The target is cytochrome c from Paracoccaceae, a member of a family known for carrying heme and passing electrons. The binder is a minibinder of 89 residues, numbered along its own chain.

Target sequence: MKFAHALVIATTFGISPGLLAAQDYSAAVKARQGQFRIMALNLGVLGGMAKGEIAYDAEMAEMAAENLEMISELHEAPLWLEDSSNMDIEGTRALPSIWDENEDFLAKWAAFGEAAEQLEEIADDGQAGLGAAVGAVGKTCGACHDAHRQPSS

Starting binder: SEFEGLSDDEAEERFDERLDRELEEFREEHPDSEELVERLREAAESRDGLESFQPPDNLEGVSEETREDFKRLLGKIFRAFLEVFVTQM

Structure prediction before any mutation:
């Protein structure tokens, strides 16, 4: 009679926590896309000032550059949940390489951070150096997109 | 914005159409701009080139007015490019 109870324990293993790990991937995708919209707005203002489309204003240039630098220091992990690539979620162009080649992704994000820090250091010093610093940030955007964004159709 | 509500592919097509139109209008307005326009077209053929494109400072035969107007064009194109291509992750 005591021997029959051992078999029942083996059948209760089938409940998978994976179904309960329904993290809000849609919210994380929307959040990182929002982060990139903030980045695009601030870098665009600085680029416009550098090129004479927008009148240079040292205080606004400093605020825009500071925003980029601060974004580079956010903890990115909550925005980049595993299994939130373009193979898993509709409406993102993020490639699986962000996770499969995570050291490269992190290195490219760090390169953005370094360029953003340098831009922040000179943004309120006048228009003259702004173009080169914005260009340096732009190169880091392209490097990441080449490696980790789905190509255009 | 002219890109609001568009899918990613629609926004990229819209950007390409705008870039072509802006460059044609600039070339017509500025007869001395052919080299500047050609360099920007070459940069645009590899998307990464637009992110960091810098026009040459002292291109012969190009007036200061044309160079300053080209810089303003670049500012407009750069902002549109960022809106379309940076936000797709």

The chemical problem is a mixed surface. Much of the target's site is helix, and glycines such as G44, G47, G135 and G138 leave stretches with no side chain to grip. Nonpolar and aromatic residues (F36, M39, L43, W80) sit close to a strongly basic set: R32, R37, K51, R93 and R149. E53 is a lone acid among them. A binder has to cover the bare and greasy parts while giving the positive charges suitable company. The starting design meets the site with helix 1, helix 3, helix 4 and the loop at its C-terminal end. Each mutant below is compared with the running best, which at first is the starting design. The structures and the binding outcomes here are all computed; none of them has been measured.

## Mutant 1: E51F

The swap is E51F, in helix 3 of the binder. The mutant is predicted to behave as a greatly improved binder, and it becomes the running best. In the starting design, the binder's E51 rests against the target's G138 and has no charged partner. F51 covers G138 and C141, and its backbone hydrogen-bonds to the target's K51. Nearby, the binder's R47 gains a salt bridge with D146, while S52 loses its contacts with G135 and K139. A likely reason is that a nonpolar ring suits glycine and cysteine better than a charged side chain does.

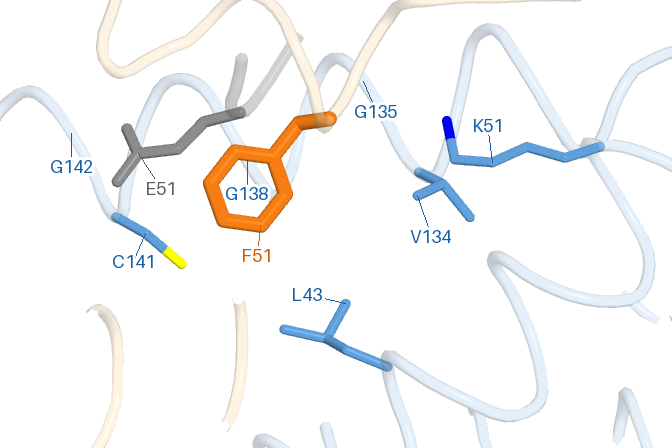
Close-up of E51F, with the old side chain in gray, the new one in orange and target residues including K51, G138 and C141 in blue. In every panel, a dashed line is a polar contact in that particular model; the description keeps to bonds found in a majority of the models.

## Mutant 2: G75H and M89Y

Two swaps come together: G75H in helix 4 and M89Y at the C-terminal end. The thing to know about this pair is that it is predicted to weaken the interaction with the target severely, so the running best stays. The contacts alone would not suggest this. H75 reaches the target's G48, E53 and I54, where G75 makes only slight contact with E53. Y89 keeps the backbone hydrogen bonds to R32 and T92, adds neighbors such as A94 and I98, and hydrogen-bonds to the backbone of C144. Against that, the binder's R79 loses its salt bridge with E53, and Q88 loses a backbone pairing with R93. Those losses may matter, but the blame cannot be divided between the two swaps.

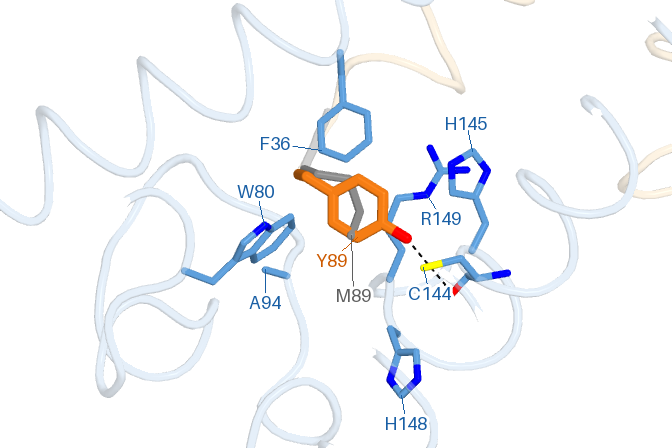
Close-up of M89Y beside the target's F36, W80, A94, C144, H145, H148 and R149.

## Mutant 3: F51L

The swap is F51L, back in helix 3. Per the model, it appears to compromise binding badly, and F51 stays in the running best. L51 still touches the target's G138 and C141, but the backbone hydrogen bond to K51 is gone. Further off, the binder's D8 leaves R93, D9 loses its hydrogen bond to the backbone of S153, and R47 loses its salt bridge with D146. D48 now lies near D146, which has the same negative charge. The inference is that leucine, smaller and without a ring, does not replace phenylalanine here, even though both are nonpolar.

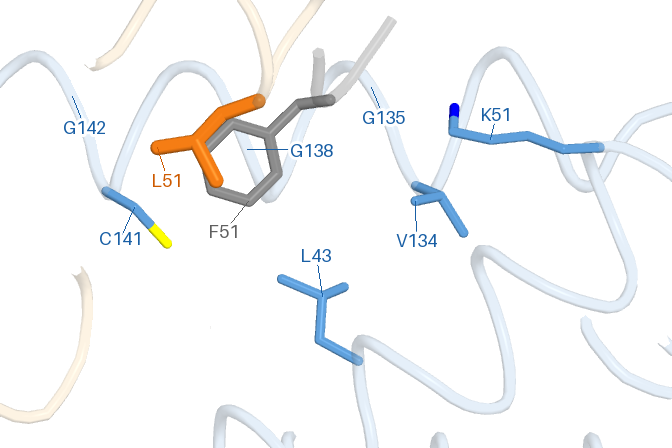
Close-up of F51L beside the target's K51, V134, G138, C141 and neighboring residues.

## Mutant 4: M89L

The swap is M89L, at the binder's last residue. Following it, the modelled complex shows essentially unchanged binding, and the running best keeps M89. The backbone hydrogen bonds to the target's R32 and T92 survive, as do the contacts with F36 and R149. Leucine gives up W80 and meets A94 instead. The two side chains are both nonpolar and similar in size, which probably explains why the exchange costs so little.

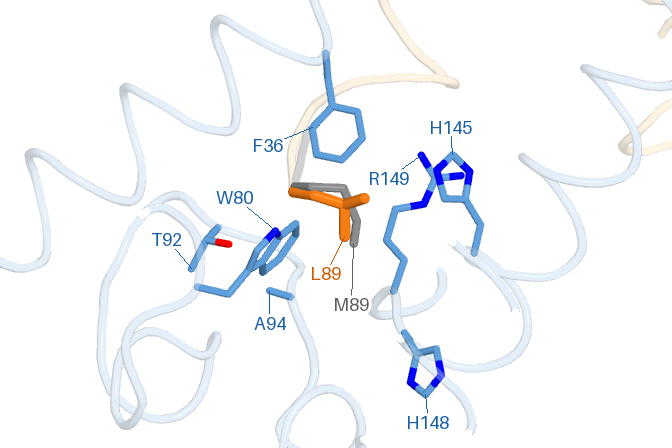
Close-up of M89L beside the target's F36, W80, T92, A94, H145, H148 and R149.

## Mutant 5: R47L

The swap is R47L, in the loop just before helix 3. The mutant is predicted to behave as a binder roughly equivalent to the running best, which stays as it is. R47 touches the target's G142 and forms a salt bridge with D146. L47 loses that charge pair but lies against G138, C141 and G142. Its neighbor D48 picks up a salt bridge with K139, and F51 reaches V134. It seems that nonpolar contact, perhaps helped by the new charge pair next door, makes up for what the arginine gave.

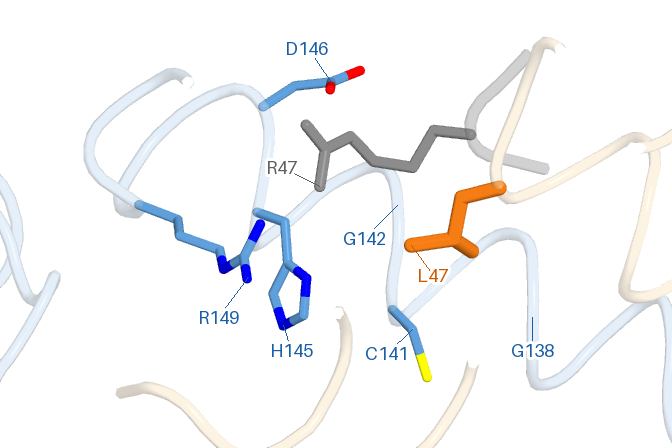
Close-up of R47L beside the target's G138, C141, G142, H145, D146 and R149.

## Mutant 6: D48Y

The swap is D48Y, in helix 3. The thing to know about it is that it is predicted to strengthen the interaction with the target, and the running best now carries both E51F and D48Y. D48 sits against the target's K139. Y48 turns to different company: it covers C141, G142 and H145 and hydrogen-bonds to H145 and R149. The change costs the salt bridge between the binder's R47 and D146, along with F78's contact with G44. A plausible reason is that tyrosine brings both an aromatic face and a polar group to a spot that can use both.

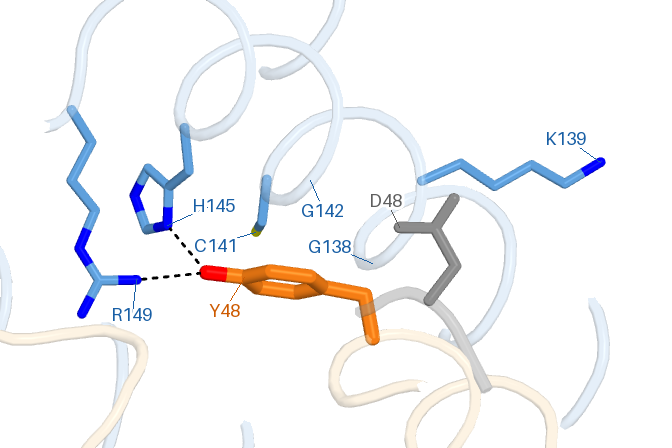
Close-up of D48Y beside the target's G138, K139, C141, G142, H145 and R149.

## Mutant 7: M89K

The swap is M89K, at the C-terminal end again. Per the model, it appears to compromise binding, and M89 stays. In the running best, M89 touches the target's F36, W80, H145 and R149, with backbone hydrogen bonds to R32 and T92. K89 gains a hydrogen bond to H145 but loses W80 and R149, and its backbone now bonds to Q33 and T92. The binder's Q88 also loses its hold on R93. Lysine probably suffers from bringing a positive charge to a region already rich in arginine.

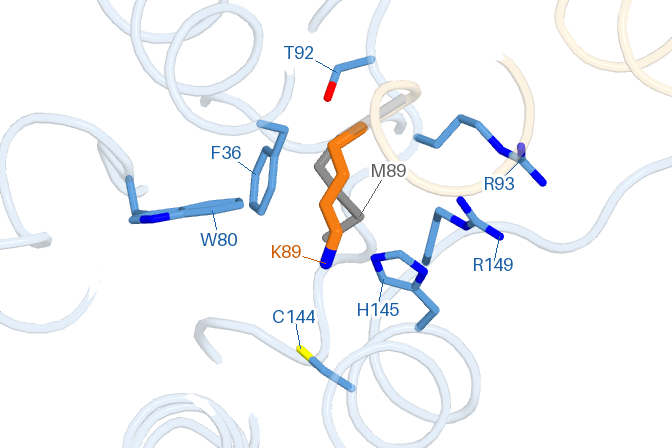
Close-up of M89K beside the target's F36, W80, T92, R93, C144, H145 and R149.

## Mutant 8: R18M

The swap is R18M, in helix 1. Following it, the modelled complex shows about the same binding, and the running best is kept. Neither R18 nor M18 has a steady contact with the target. The one change at the interface is distant: Q88 loses its backbone pairing with the target's R93. The position appears to lie outside the working interface, which would explain its indifference to a change from charged to nonpolar.

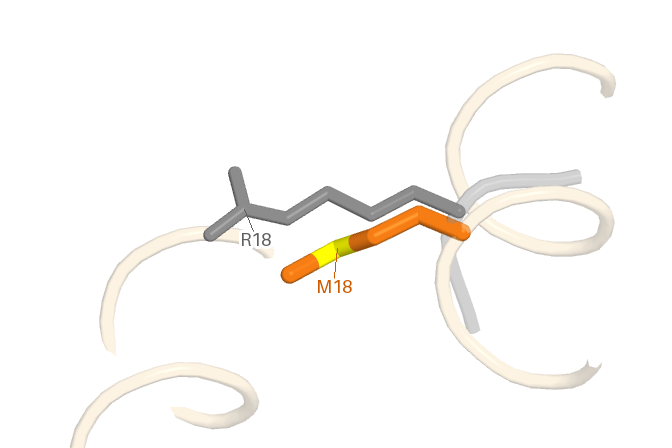
Close-up of R18M, where no target residue is close enough to be drawn.

## Mutant 9: S52D

The swap is S52D, in helix 3 beside F51. The mutant is predicted to behave as a binder about equal to the running best, which does not change. S52 makes only marginal contact with the target's K51 and G135, and D52 keeps a faint touch on G135 alone. The backbone pairing between Q88 and R93 is lost here too. With so little contact before or after, the side chain probably has little influence.

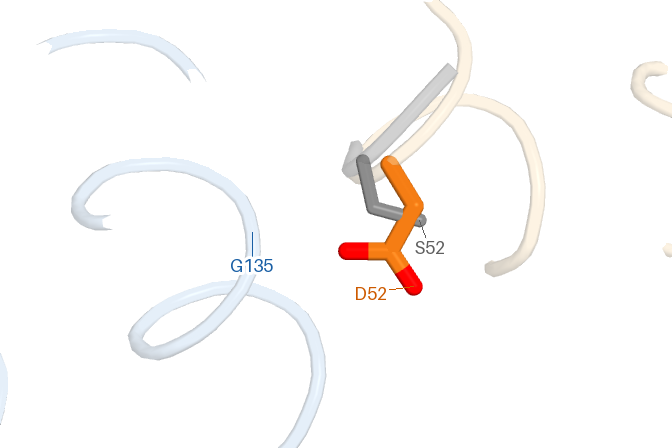
Close-up of S52D beside the target's G135.

## Mutant 10: F53M

The swap is F53M, in the loop between helices 3 and 4. The thing to know about it is that it is predicted to leave the interaction with the target more or less alone, so F53 stays for now. Before and after, the contact at this position is a hydrogen bond from the binder's backbone to the target's K51. The binder's R79 also gains contact with G44. Since the bond does not come from the side chain, it is reasonable that changing the side chain matters little.

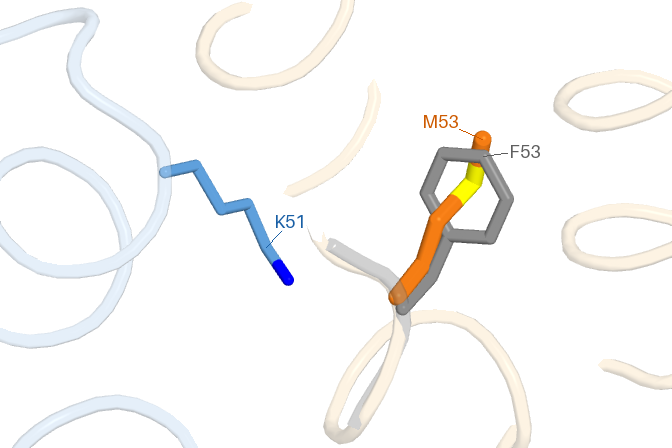
Close-up of F53M beside the target's K51.

## Mutant 11: L74E

The swap is L74E, in helix 4. Per the model, it appears to compromise binding, and L74 is retained. L74 lies against the target's K51. E74 stays there and adds a salt bridge to it, which looks like a gain on paper. Yet the backbone hydrogen bonds from F51 and F53 to K51 disappear, as does Q54's hydrogen bond to the backbone of A50. The new charge pair probably does not repay the loss of those bonds and of a nonpolar side chain.

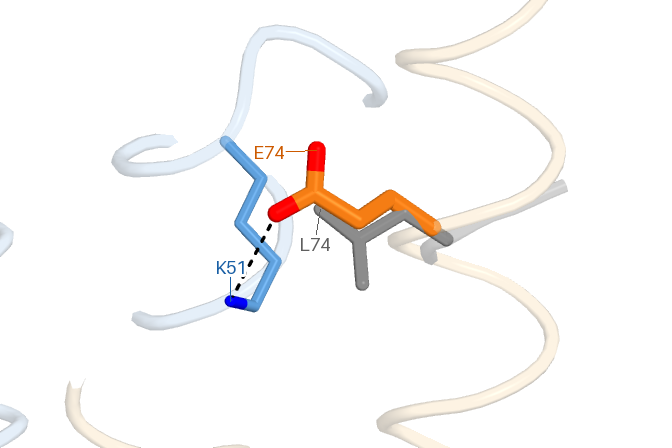
Close-up of L74E beside the target's K51.

## Mutant 12: V86K

The swap is V86K, in helix 4. Following it, the modelled complex shows severely impaired binding, and V86 stays. V86 has only light contact with the target's F36 and H145. K86 loses both and ends up near R37, which is also positive. The binder's P55 loses its contact with K51 as well. Repulsion between like charges is the likeliest reason.

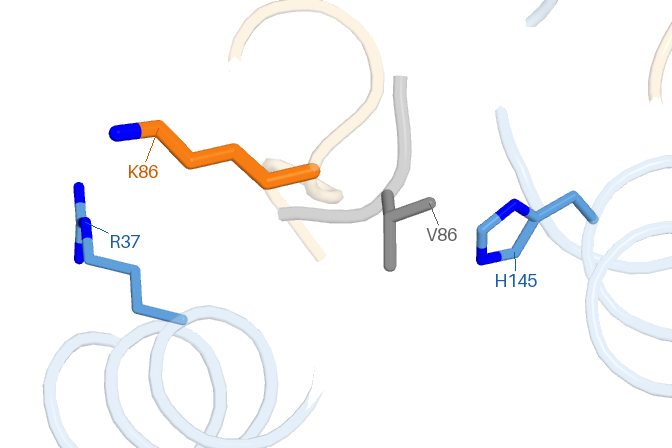
Close-up of V86K beside the target's R37 and H145.

## Mutant 13: F78L

The swap is F78L, further back in helix 4. The mutant is predicted to behave as a badly compromised binder, and F78 stays. Both side chains touch the target's G47 and K51, so the direct contacts do not explain so large a drop. Nearby, Q54 loses its hydrogen bond to the backbone of A50, and P55 comes away from K51. Leucine's smaller bulk and missing ring may be what tells.

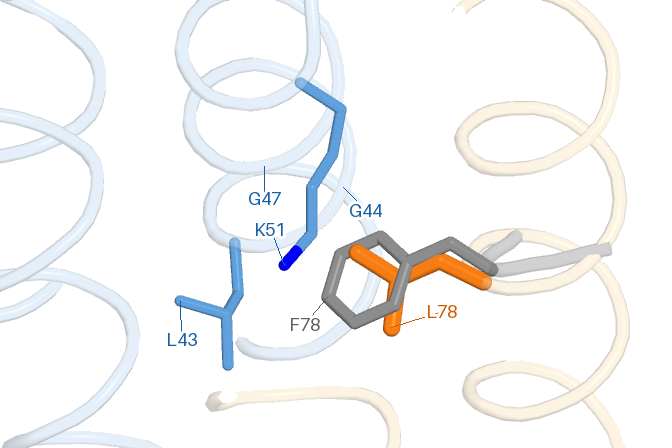
Close-up of F78L beside the target's L43, G44, G47 and K51.

## Mutant 14: G75Y

The swap is G75Y, in helix 4. The thing to know about it is that it is predicted to leave the interaction with the target nearly as it was, and the running best keeps G75. G75 only grazes the target's E53, while Y75 covers G48, E53 and I54. The binder's R72 gains a salt bridge with E53, and R79 loses the one it had. One salt bridge replacing another may be why the added contact brings no clear gain.

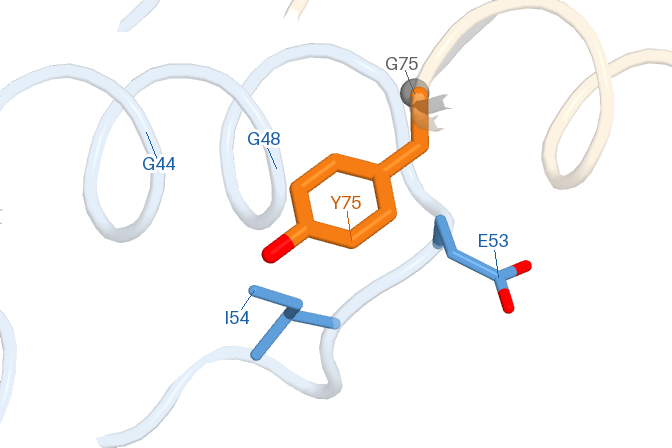
Close-up of G75Y beside the target's G44, G48, E53 and I54.

## Mutant 15: T87L

The swap is T87L, in the C-terminal loop. Per the model, it appears to be close to neutral, and T87 stays. T87 touches the target's R37, and L87 touches F36 too. Around it, M89 gains backbone pairings with R93 and A94, and Q88's backbone bonds to R149. In return, E12 loses its salt bridge with R93, L82 leaves A40, and Q88 loses its backbone pairing with R93. The gains and losses plausibly cancel.

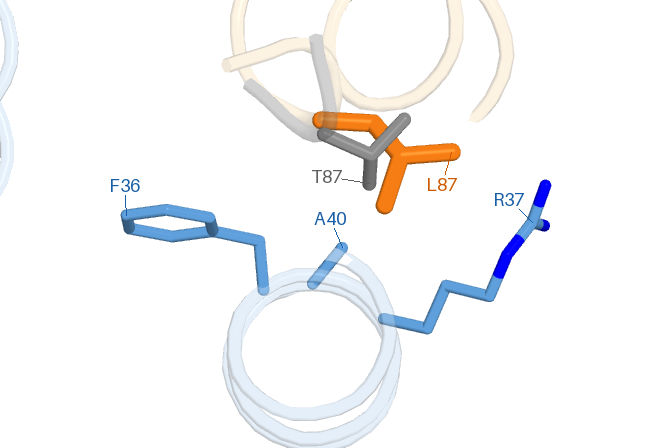
Close-up of T87L beside the target's F36, R37 and A40.

## Mutant 16: F53M and V86L

Two swaps come together: F53M in the loop after helix 3 and V86L in helix 4. Following them, the modelled complex shows improved binding, and both join E51F and D48Y in the running best. M53 keeps the backbone hydrogen bond to the target's K51. L86 now covers M39, A40 and C141, where V86 had only light contact with F36 and H145. The binder's D9 trades its hydrogen bond to the backbone of S153 for a salt bridge with R93. F53M alone is about neutral on this same background, so V86L looks like the likelier source of the gain, perhaps through its larger nonpolar side chain. It is not tried alone, though, so a joint effect remains possible.

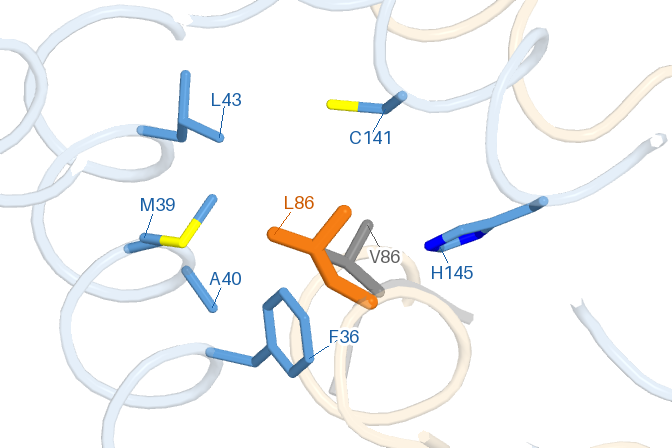
Close-up of V86L beside the target's F36, M39, A40, L43, C141 and H145.

## Mutant 17: K71S and L82I

Two swaps come together, both in helix 4: K71S and L82I. The mutant is predicted to behave as a compromised binder, and the running best stands. S71 keeps K71's contact with the target's G52 and adds a hydrogen bond to the backbone of K51. I82 keeps A40 but loses L43. Elsewhere, D9 loses its salt bridge with R93, Q54 its hydrogen bond to the backbone of A50, and L86 its contact with M39. These losses fit the outcome, but nothing separates the two swaps.

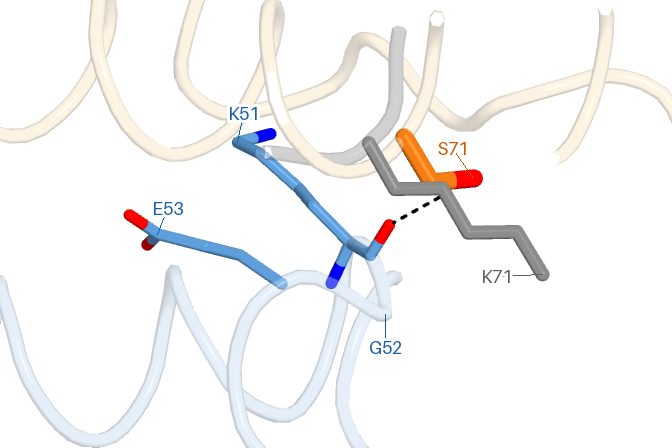
Close-up of K71S beside the target's K51, G52 and E53.

## Where the design ends up

The overall best is the mutant that brought in F53M and V86L on top of E51F and D48Y. It is predicted to bind far better than the starting design.

Final binder: SEFEGLSDDEAEERFDERLDRELEEFREEHPDSEELVERLREAAESRYGLFSMQPPDNLEGVSEETREDFKRLLGKIFRAFLEVFLTQM

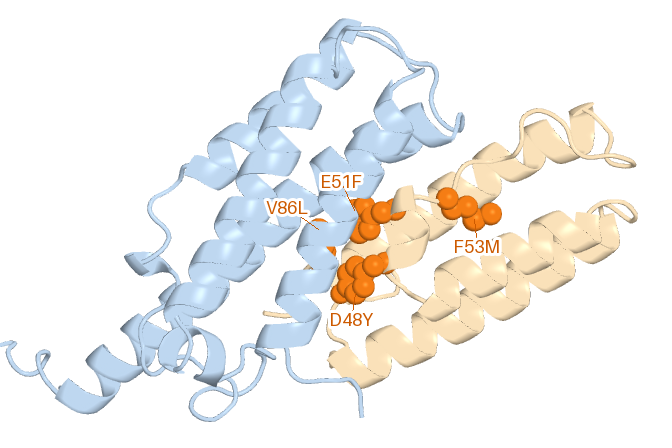
The whole final complex, with the target in pale blue, the binder in pale orange and the side chains that differ from the start as orange spheres.

## What this target wants from a binder

The predictions favor aromatic side chains at key points of the helical face. Position 51 wants phenylalanine against the target's G138 and C141; both glutamate and leucine fare far worse. Position 78 also favors phenylalanine over leucine, though the contacts do not fully show why. At position 48, tyrosine is favored over aspartate, covering C141, G142 and H145 while hydrogen-bonding to H145 and R149.

Helix 4 favors nonpolar side chains at 74 and 86. Leucine at 74 is preferred to glutamate, even though glutamate finds a salt bridge with K51. Leucine at 86 belongs to the best design, but it arrived with F53M, so its own share is likely rather than proven. At the C-terminal end, methionine and leucine serve about equally at 89. Tyrosine there is tested only alongside G75H, so its poor showing settles little.

The main thing to avoid is added positive charge near the target's arginines: lysine is predicted to hurt at 89 and to hurt badly at 86. Acids suit the basic R93 better on chemical grounds, and D8, D9 and E12 gather around it in the final model, although none of them is tested by a swap.

Other positions look forgiving. The particular swaps tried alone at 18, 47, 52, 53, 75 and 87 change little, so they offer room for adjustment more than a route to stronger predicted binding. K71 and L82 are best left alone until each is tested separately.